Antibody Fv mutants against a Haladaptatus YD repeat-containing protein

A glutamate on one of the target's helices sits at the heart of this site, with aspartates on one side and leucines and an arginine on the other. The target is a YD repeat-containing protein from Haladaptatus, possibly a single domain of it. Every structure and binding effect here comes from a computer model, and none is measured.

Target sequence: MPHRDSDYTPLSPMATEALTHLRTRFGSSESFTYEQAGRVLREHDIESVLVDDLLETLLLRGYLYEVGDNLRITD

Starting Fv: VH: QVQLQESGPGLVKPSQTLSLTCTVSAYSKRKVYAWNWIRQHPGKGLEWIGYILTRGSINYNPSLKSRVTISRDTSKNQFSLKLSSVTAADTAVYYCARMYSTDGFDSWGQGTTLTVSS VL: DIQMTQSPSSLSASVGDRVTITCRASQNIGSYLAWYQQKPGKVPKPLIYSASNLRSGVPSRFSGSGSGTDFTLTISSLQPEDVATYFCHQLYSDSWTFGAGTKLELK

Predicted starting complex, target first:
């Protein structure tokens, strides 16, 4: 998945925060599960009810992508 | 190859709630797709209504948000549109459509005409 | 709201002609633009994503170019089955918008 030149789509402040936490925890080639991602976000005080919405938003916008049942961060 | 099919009443009276269902041949529960409603007014272009993502996140066109509800039933491979307080201005062909990421719509239903008339 | 201005609104061309349709965004949308073809009486069909990437099964005579605010759909040699209305669609913002369409007819 090429893509992601310097013109990323805009994210809400909460989605930007979520992405930052994921980038801090996971490497660019590292696969992680939805549960692992959710745990990272909850550890940073993001409310559990928002976690799925934030992850789906990041996937829709292309900041994350799916590999099998796992996620990776888009470079 | 995914297939999408709209179903609904065809005719709705003013002030009623329009209700449409989209049945999907292969509703993925893992891969995040945006499952959209779009309409095309007679003699006019396309208007995006909103989407529901595979895992339930929703986004609506701000101009319609106060009247729109989109929902899903993954056990039936369906997602639905309700549009309340309809007027003649809501007469259109209504499509459901799938999008992966921001790549645009890759699959469209056949469309269903909804007429709002007394 | 990001306004998408398509031009021309309609055109007639002969088989074999090179056809160019443009789409202009009211602000920079990067490459977050798609093109669709809608034949008379049919549903829209995807042609191009991310401004320039041809969808699977779309004839190679179709191409897209541009980034930022100005985008072009080109048909290198018009065929009779290309009679349709063509729409652009921006996917940059949270409220997706379409161009008004360009109706292409045979001369």
């Amino acid at each position: 998945m090429p893509h992601r030149d310097s013109d990323y789509t805009p994210l809400s402040p909460m989605a930007t925060e979520a992405l930052t936490h994921l980038r801090t925890r996971f490497g660019s080639s590292e696969s992680f599960t939805y549960e692992q991602a959710g745990r990272v976000l909850r550890e940073h005080d993001i409310e559990s009810v928002l976690v799925d919405d934030l992850l789906e938003t990041l996937l829709l916008r292309g900041y994350l992508y799916e590999v099998g049942d796992n996620l990776r961060i888009t470079d | 190859q995914v297939q999408l099919q709209e179903s609904g009443p065809g005719l709705v009276k003013p002030s009623q709630t329009l209700s449409l269902t989209c049945t999907v041949s292969a509703y993925s529960k893992r891969k995040v797709y945006a499952w959209n409603w779009i309409r095309q007014h007679p003699g006019k272009g396309l208007e995006w209504i909103g989407y529901i993502l595979t895992r339930g996140s929703i986004n609506y066109n701000p101009s319609l948000k106060s009247r729109v509800t989109i929902s899903r039933d993954t056990s039936k491979n369906q997602f639905s549109l309700k549009l309340s307080s309809v007027t003649a201005a809501d007469t259109a062909v209504y499509y459901c459509a799938r999008m992966y990421s921001t790549d645009g719509f890759d699959s469209w239903g056949q469309g269903t005409t909804l007429t709002v008339s007394s | 709201d990001i306004q998408m201005t398509q031009s021309p609104s309609s055109l007639s061309a002969s088989v074999g002609d090179r056809v160019t349709i443009t789409c202009r965004a009211s602000q920079n949308i990067g490459s977050y633009l798609a093109w669709y073809q809608q034949k008379p009486g049919k549903v829209p069909k995807p042609l191009i994503y991310s401004a320039s990437n041809l969808r699977s099964g779309v004839p190679s005579r179709f191409s897209g170019s541009g980034s930022g605010t100005d985008f072009t759909l080109t048909i290198s040699s018009l065929q009779p089955e290309d009679v349709a209305t063509y729409f652009c669609h921006q996917l940059y913002s949270d409220s997706w918008t379409f161009g008004a369409g360009t109706k292409l007819e045979l001369k």

Numbering is sequential along each chain and follows no antibody scheme. Initially, heavy-chain CDR-H2 wraps around that glutamate, target E56, and reaches target D53 and L60. CDR-H1 meets target L59 and E66, CDR-H3 bonds to the backbone of target L60, and the light chain covers target R4, T9, P10 and R61. Each mutant is made from, and compared with, the best design so far.

Heavy-chain L53N, in CDR-H2, is disfavored by the calculation. The leucine rests against target E56 and L60, whereas the mutant cannot be placed reliably. A small polar amide is probably a poor partner for the nonpolar side chain of target L60.

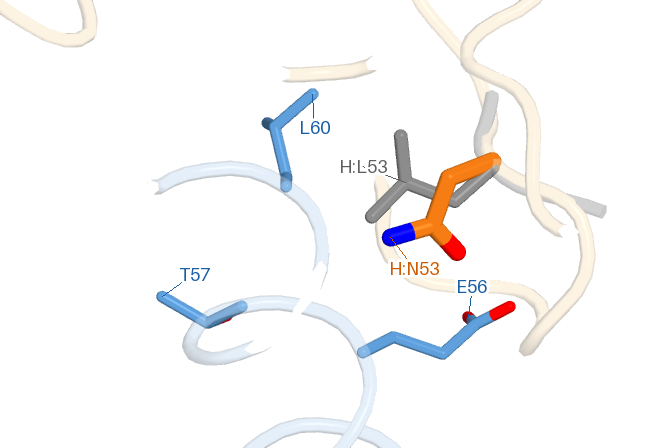
Heavy-chain L53N overlaid on the earlier pose near target E56, T57 and L60, with the old side chain gray, the new one orange and target residues blue, as in all close-ups. Only one of the repeated predictions is pictured each time, with dashes for its possible hydrogen bonds; the text goes by what most predictions agree on, which may be fewer bonds.

Heavy-chain S57L, in the same loop, leaves the calculation indifferent. Serine hydrogen-bonds to target D53 and E56, while leucine only leans on D53. Elsewhere, light-chain S93 gains a backbone bond to target R61, and heavy-chain T102 replaces light-chain Y32 in bonding to target R4. These shifts may offset the lost hydroxyl. Serine stays.

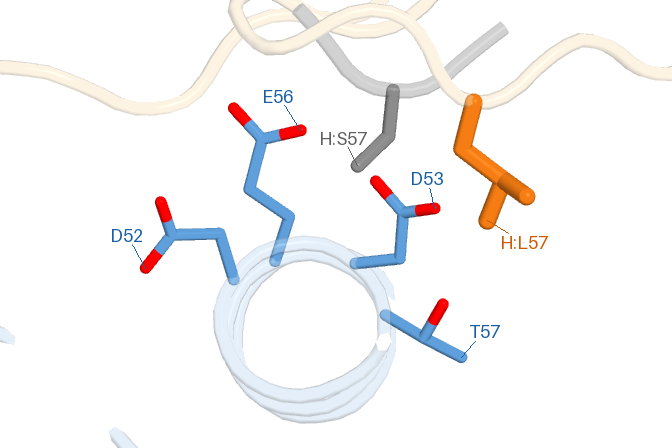
Heavy-chain S57L beside target D52, D53, E56 and T57.

The calculation disfavors heavy-chain R55I, also in CDR-H2. Arginine lies along target Y34 and E56 and bonds to E56 through its backbone; isoleucine yields no dependable pose. A short, branched hydrocarbon plausibly suits this acidic surface less well than a long, positive side chain.

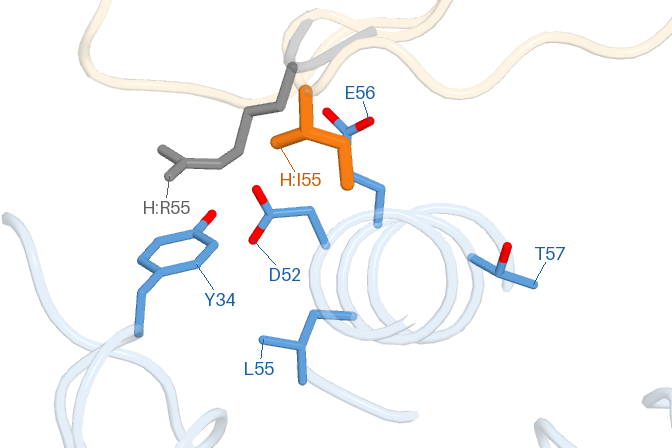
Heavy-chain R55I overlaid on the earlier pose, with target Y34, D52, L55, E56 and T57.

Heavy-chain M99K, at the base of CDR-H3, is disfavored too. Methionine has no consistent contact with the target, yet lysine leaves the pose uncertain. No lost contact explains this, though a charge may be hard to accommodate so near target L60.

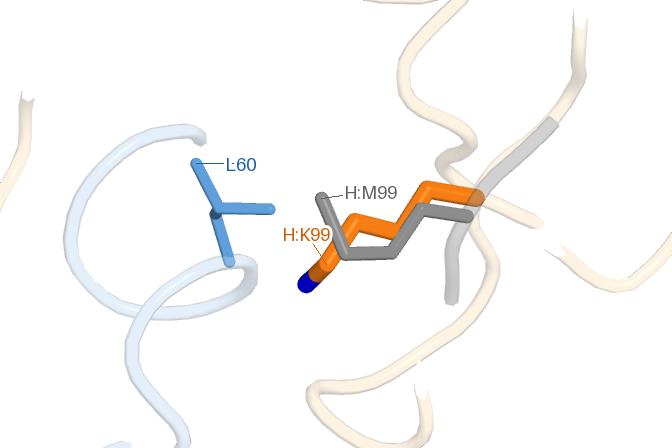
Heavy-chain M99K overlaid on the earlier pose near target L60.

Heavy-chain V32Y, in CDR-H1, is favored by the calculation. Valine packs against target E56 and L59. Tyrosine keeps that packing, extends it to target L60 and hydrogen-bonds to the L60 backbone. The wider coverage seems to outweigh the loss of this position's backbone bond to target E66, and of packing by heavy-chain K31 on E66 and heavy-chain L53 on L60. This becomes the best design so far.

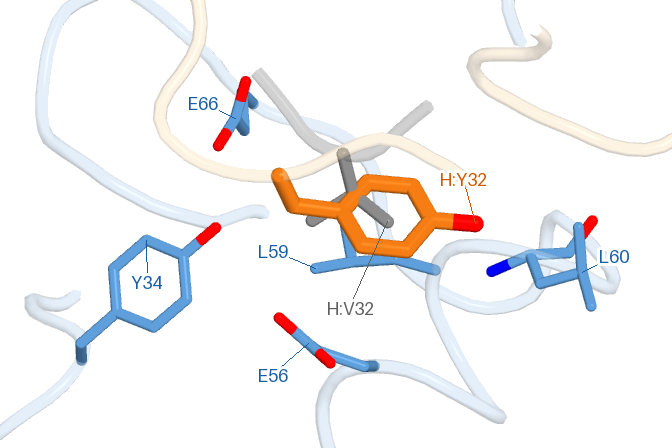
Heavy-chain V32Y among target Y34, E56, L59, L60 and E66.

With heavy-chain T54N, in CDR-H2, the mutant is disfavored. Threonine and asparagine both merely graze target E56, so the contacts offer no explanation. Threonine is retained.

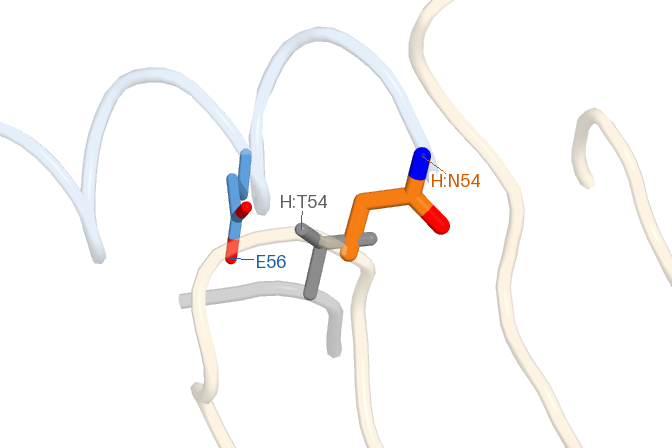
Heavy-chain T54N next to target E56.

The calculation favors light-chain W96Y, in CDR-L3. Either ring only brushes target L60 and R61, and the changes lie elsewhere. Heavy-chain S101 gains a bond to the target L59 backbone as heavy-chain T102 loses its bond to L60, and light-chain D94 trades its salt bridge with target R61 for packing. The smaller ring may let the neighboring loops settle differently. The mutation is carried forward.

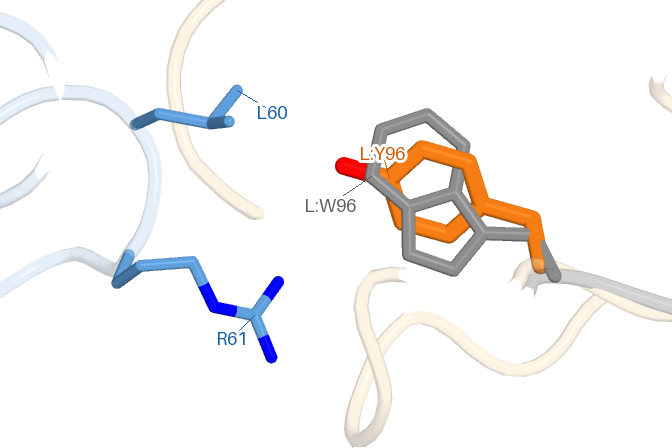
Light-chain W96Y near target L60 and R61.

Heavy-chain T54N, tried on this new background, is neither favored nor disfavored. The position still hardly reaches target E56. Heavy-chain Y32 gains a hydrogen bond to E56, but heavy-chain K31 and Y100 lose theirs to target E66, and heavy-chain S101 loses its bond to target L59. The mutation is not kept.

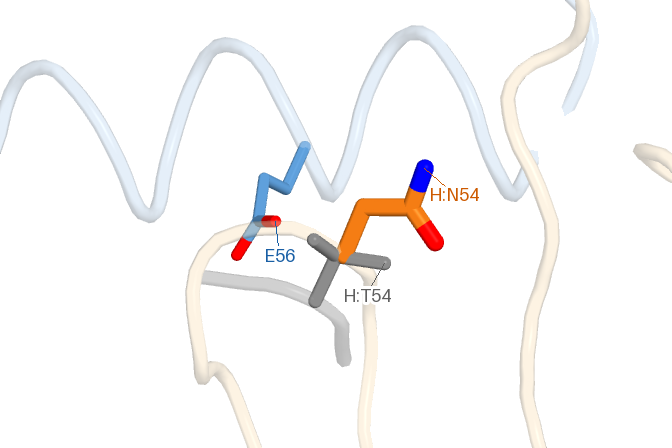
Heavy-chain T54N and target E56.

Heavy-chain A34Y, in CDR-H1, is strongly disfavored. Alanine sits just within reach of target L60, and with tyrosine the model finds no convincing pose. There is probably too little room for a ring, which would crowd either the target leucine or the surrounding antibody loops.

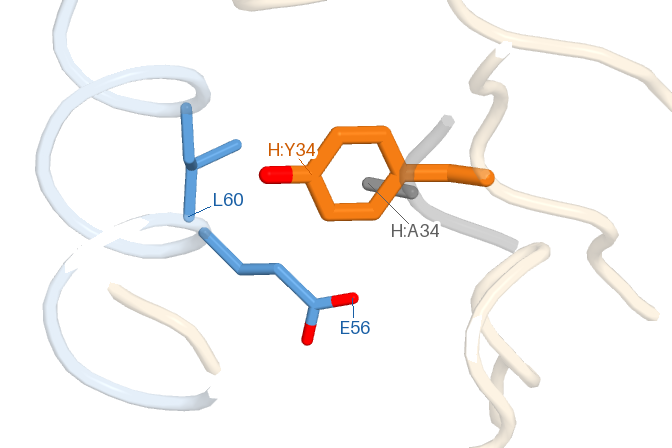
Heavy-chain A34Y with target E56 and L60.

Light-chain N53K, in CDR-L2, makes no appreciable difference to the calculation. Neither side chain holds a contact with the target, so the added charge apparently finds no partner. Asparagine stays.

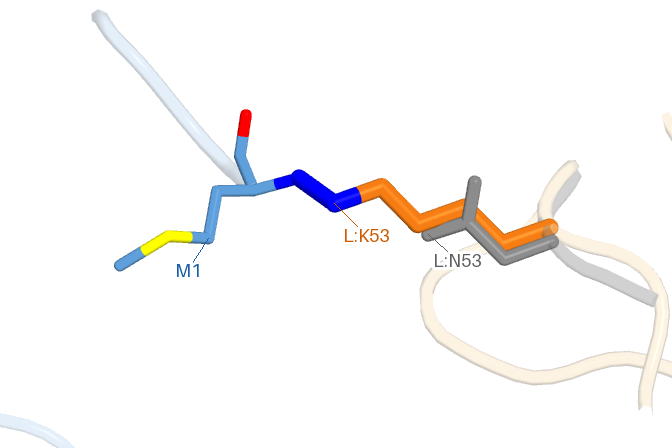
Light-chain N53K with target M1.

The calculation strongly disfavors heavy-chain Y32E. The CDR-H1 tyrosine packs against target E56 and L59, while the glutamate mutant has no reliable pose. It removes a nonpolar surface that both valine and tyrosine supply, and likely adds repulsion from target E56 and E66.

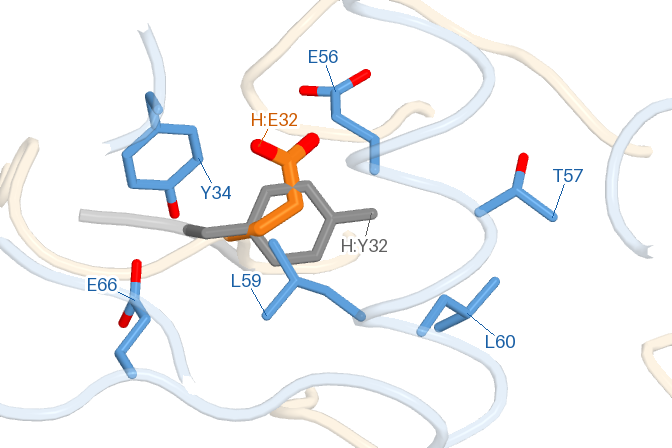
Heavy-chain Y32E overlaid on the earlier pose, among target Y34, E56, T57, L59, L60 and E66.

Heavy-chain R55Y is disfavored. By now the arginine forms a salt bridge with target D52. Tyrosine preserves the packing on target D52 and E56 and the backbone bond to E56, but cannot pair charges. Heavy-chain T54 gains bonds to E56 and light-chain Y32 packs against target R4, while heavy-chain K31 and Y100 lose bonds to target E66. Taken with isoleucine, this suggests that positive charge matters here.

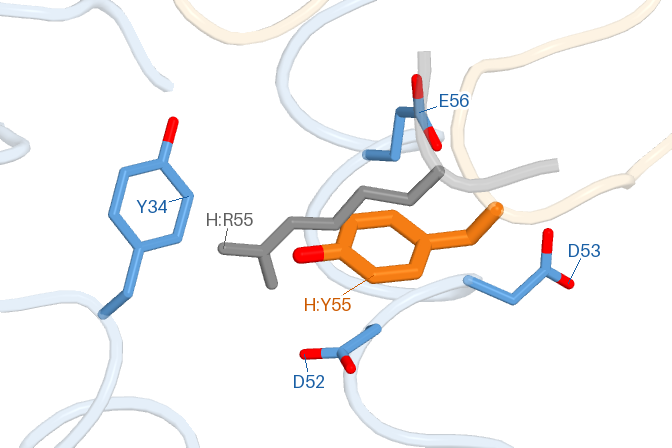
Heavy-chain R55Y facing target Y34, D52, D53 and E56.

Heavy-chain S57T is favored by the calculation. Threonine keeps serine's hydrogen bonds to target D53 and E56, and nearby heavy-chain T54 gains a backbone bond to E56. Unlike leucine, threonine retains the hydroxyl, and its branching may steady the turn around the glutamate. It joins the best design so far.

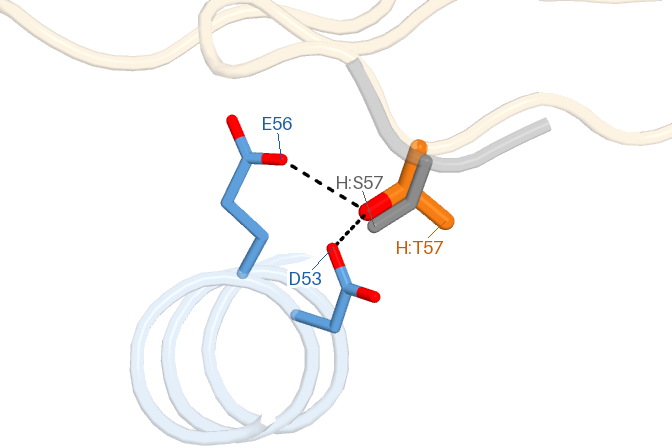
Heavy-chain S57T beside target D53 and E56.

Alongside that threonine, heavy-chain T54N is disfavored. Both residues make the backbone bond to target E56, but heavy-chain K31 and Y100 again lose their bonds to target E66. Asparagine has helped on none of these backgrounds, perhaps because it subtly alters how the loops sit.

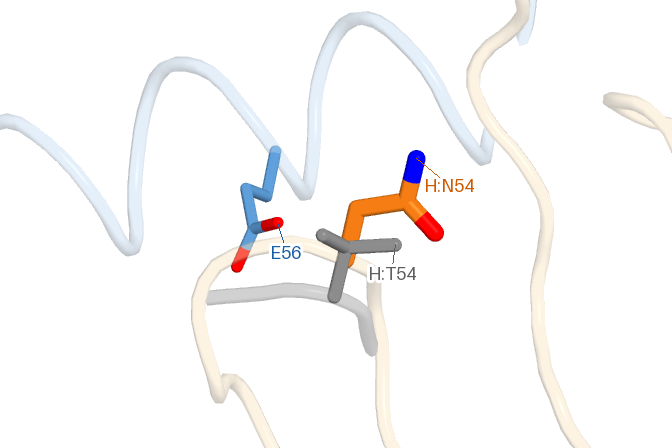
Heavy-chain T54N against target E56.

Heavy-chain R55Y/light-chain I29R is strongly disfavored. The arginine's salt bridge to target D52 is removed, and no trustworthy pose remains. The isoleucine, in CDR-L1, has no regular target contact but may support its loop from within. R55Y was already disfavored alone on an earlier background, and I29R is untested alone, so the larger drop cannot be assigned to either.

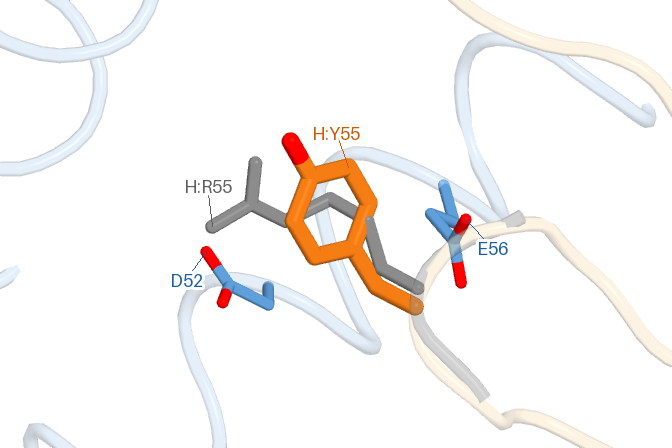
Heavy-chain R55Y from the double mutant, overlaid on the earlier pose near target D52 and E56.

The calculation favors heavy-chain R30N/M99Q. In CDR-H1, asparagine packs against target E66 as arginine did. In CDR-H3, glutamine just reaches target L60, without the charge that lysine brought. Heavy-chain Y100 switches its hydrogen bond from the backbone of target E66 to the side chain, and light-chain S93 gains a backbone bond to target R61. Heavy-chain S101 loses its bond to target L59, and light-chain D94 its packing on R61. Both mutations are kept, though their separate contributions are unknown.

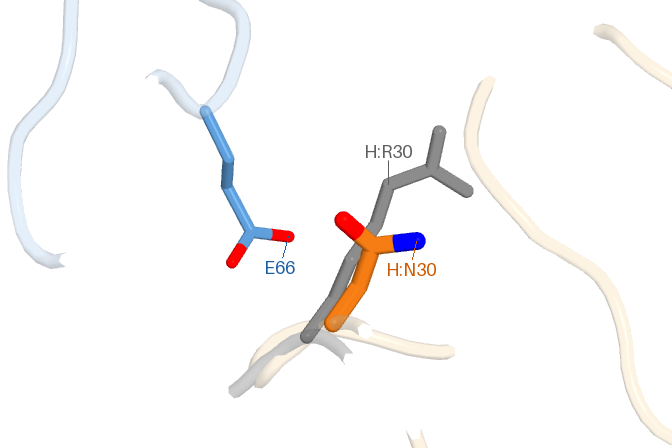
Heavy-chain R30N from the double mutant, beside target E66.

That mutant is the best design overall, carrying heavy-chain R30N/V32Y/S57T/M99Q and light-chain W96Y. The calculation strongly favors it over the starting Fv and models its interface with confidence.

Final Fv: VH: QVQLQESGPGLVKPSQTLSLTCTVSAYSKNKYYAWNWIRQHPGKGLEWIGYILTRGTINYNPSLKSRVTISRDTSKNQFSLKLSSVTAADTAVYYCARQYSTDGFDSWGQGTTLTVSS VL: DIQMTQSPSSLSASVGDRVTITCRASQNIGSYLAWYQQKPGKVPKPLIYSASNLRSGVPSRFSGSGSGTDFTLTISSLQPEDVATYFCHQLYSDSYTFGAGTKLELK

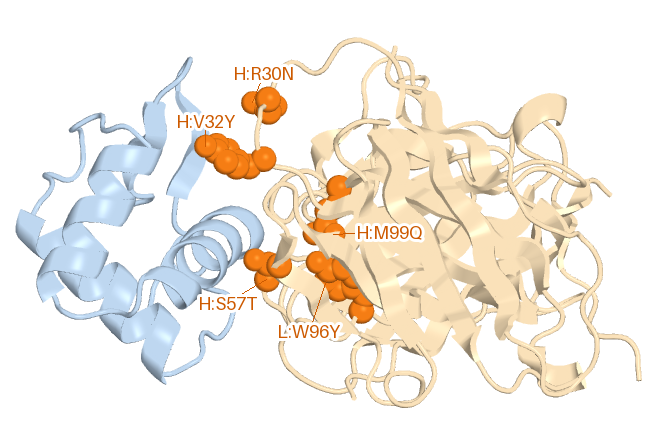
The final complex, with the target pale blue, the binder pale orange and side chains that differ from the start as orange spheres.

Against this target, the predictions favor a CDR-H2 that cradles target E56 with the backbone of heavy-chain positions 54 to 57. They prefer threonine at heavy-chain 57 to bond with target D53 and E56, and arginine at heavy-chain 55 to pair with target D52. Around target L59 and L60 they favor nonpolar surface, supplied by heavy-chain Y32, Y51 and L53, with a small residue at heavy-chain 34. Target E66 is met by heavy-chain N30, K31, Y32 and Y100. On the light chain, the backbone of positions 91 to 93 holds target R61, Y32 and Y92 cover target D7 through P10, and tyrosine is preferred to tryptophan at 96.

The predictions argue against an acid at heavy-chain 32, a bulky ring at 34, asparagine at 53 or 54, an uncharged replacement at 55 and lysine at 99. Overall, they favor hydrogen-bond donors and a well-placed positive charge toward the target's acids, with closely fitting, uncharged side chains around its leucines.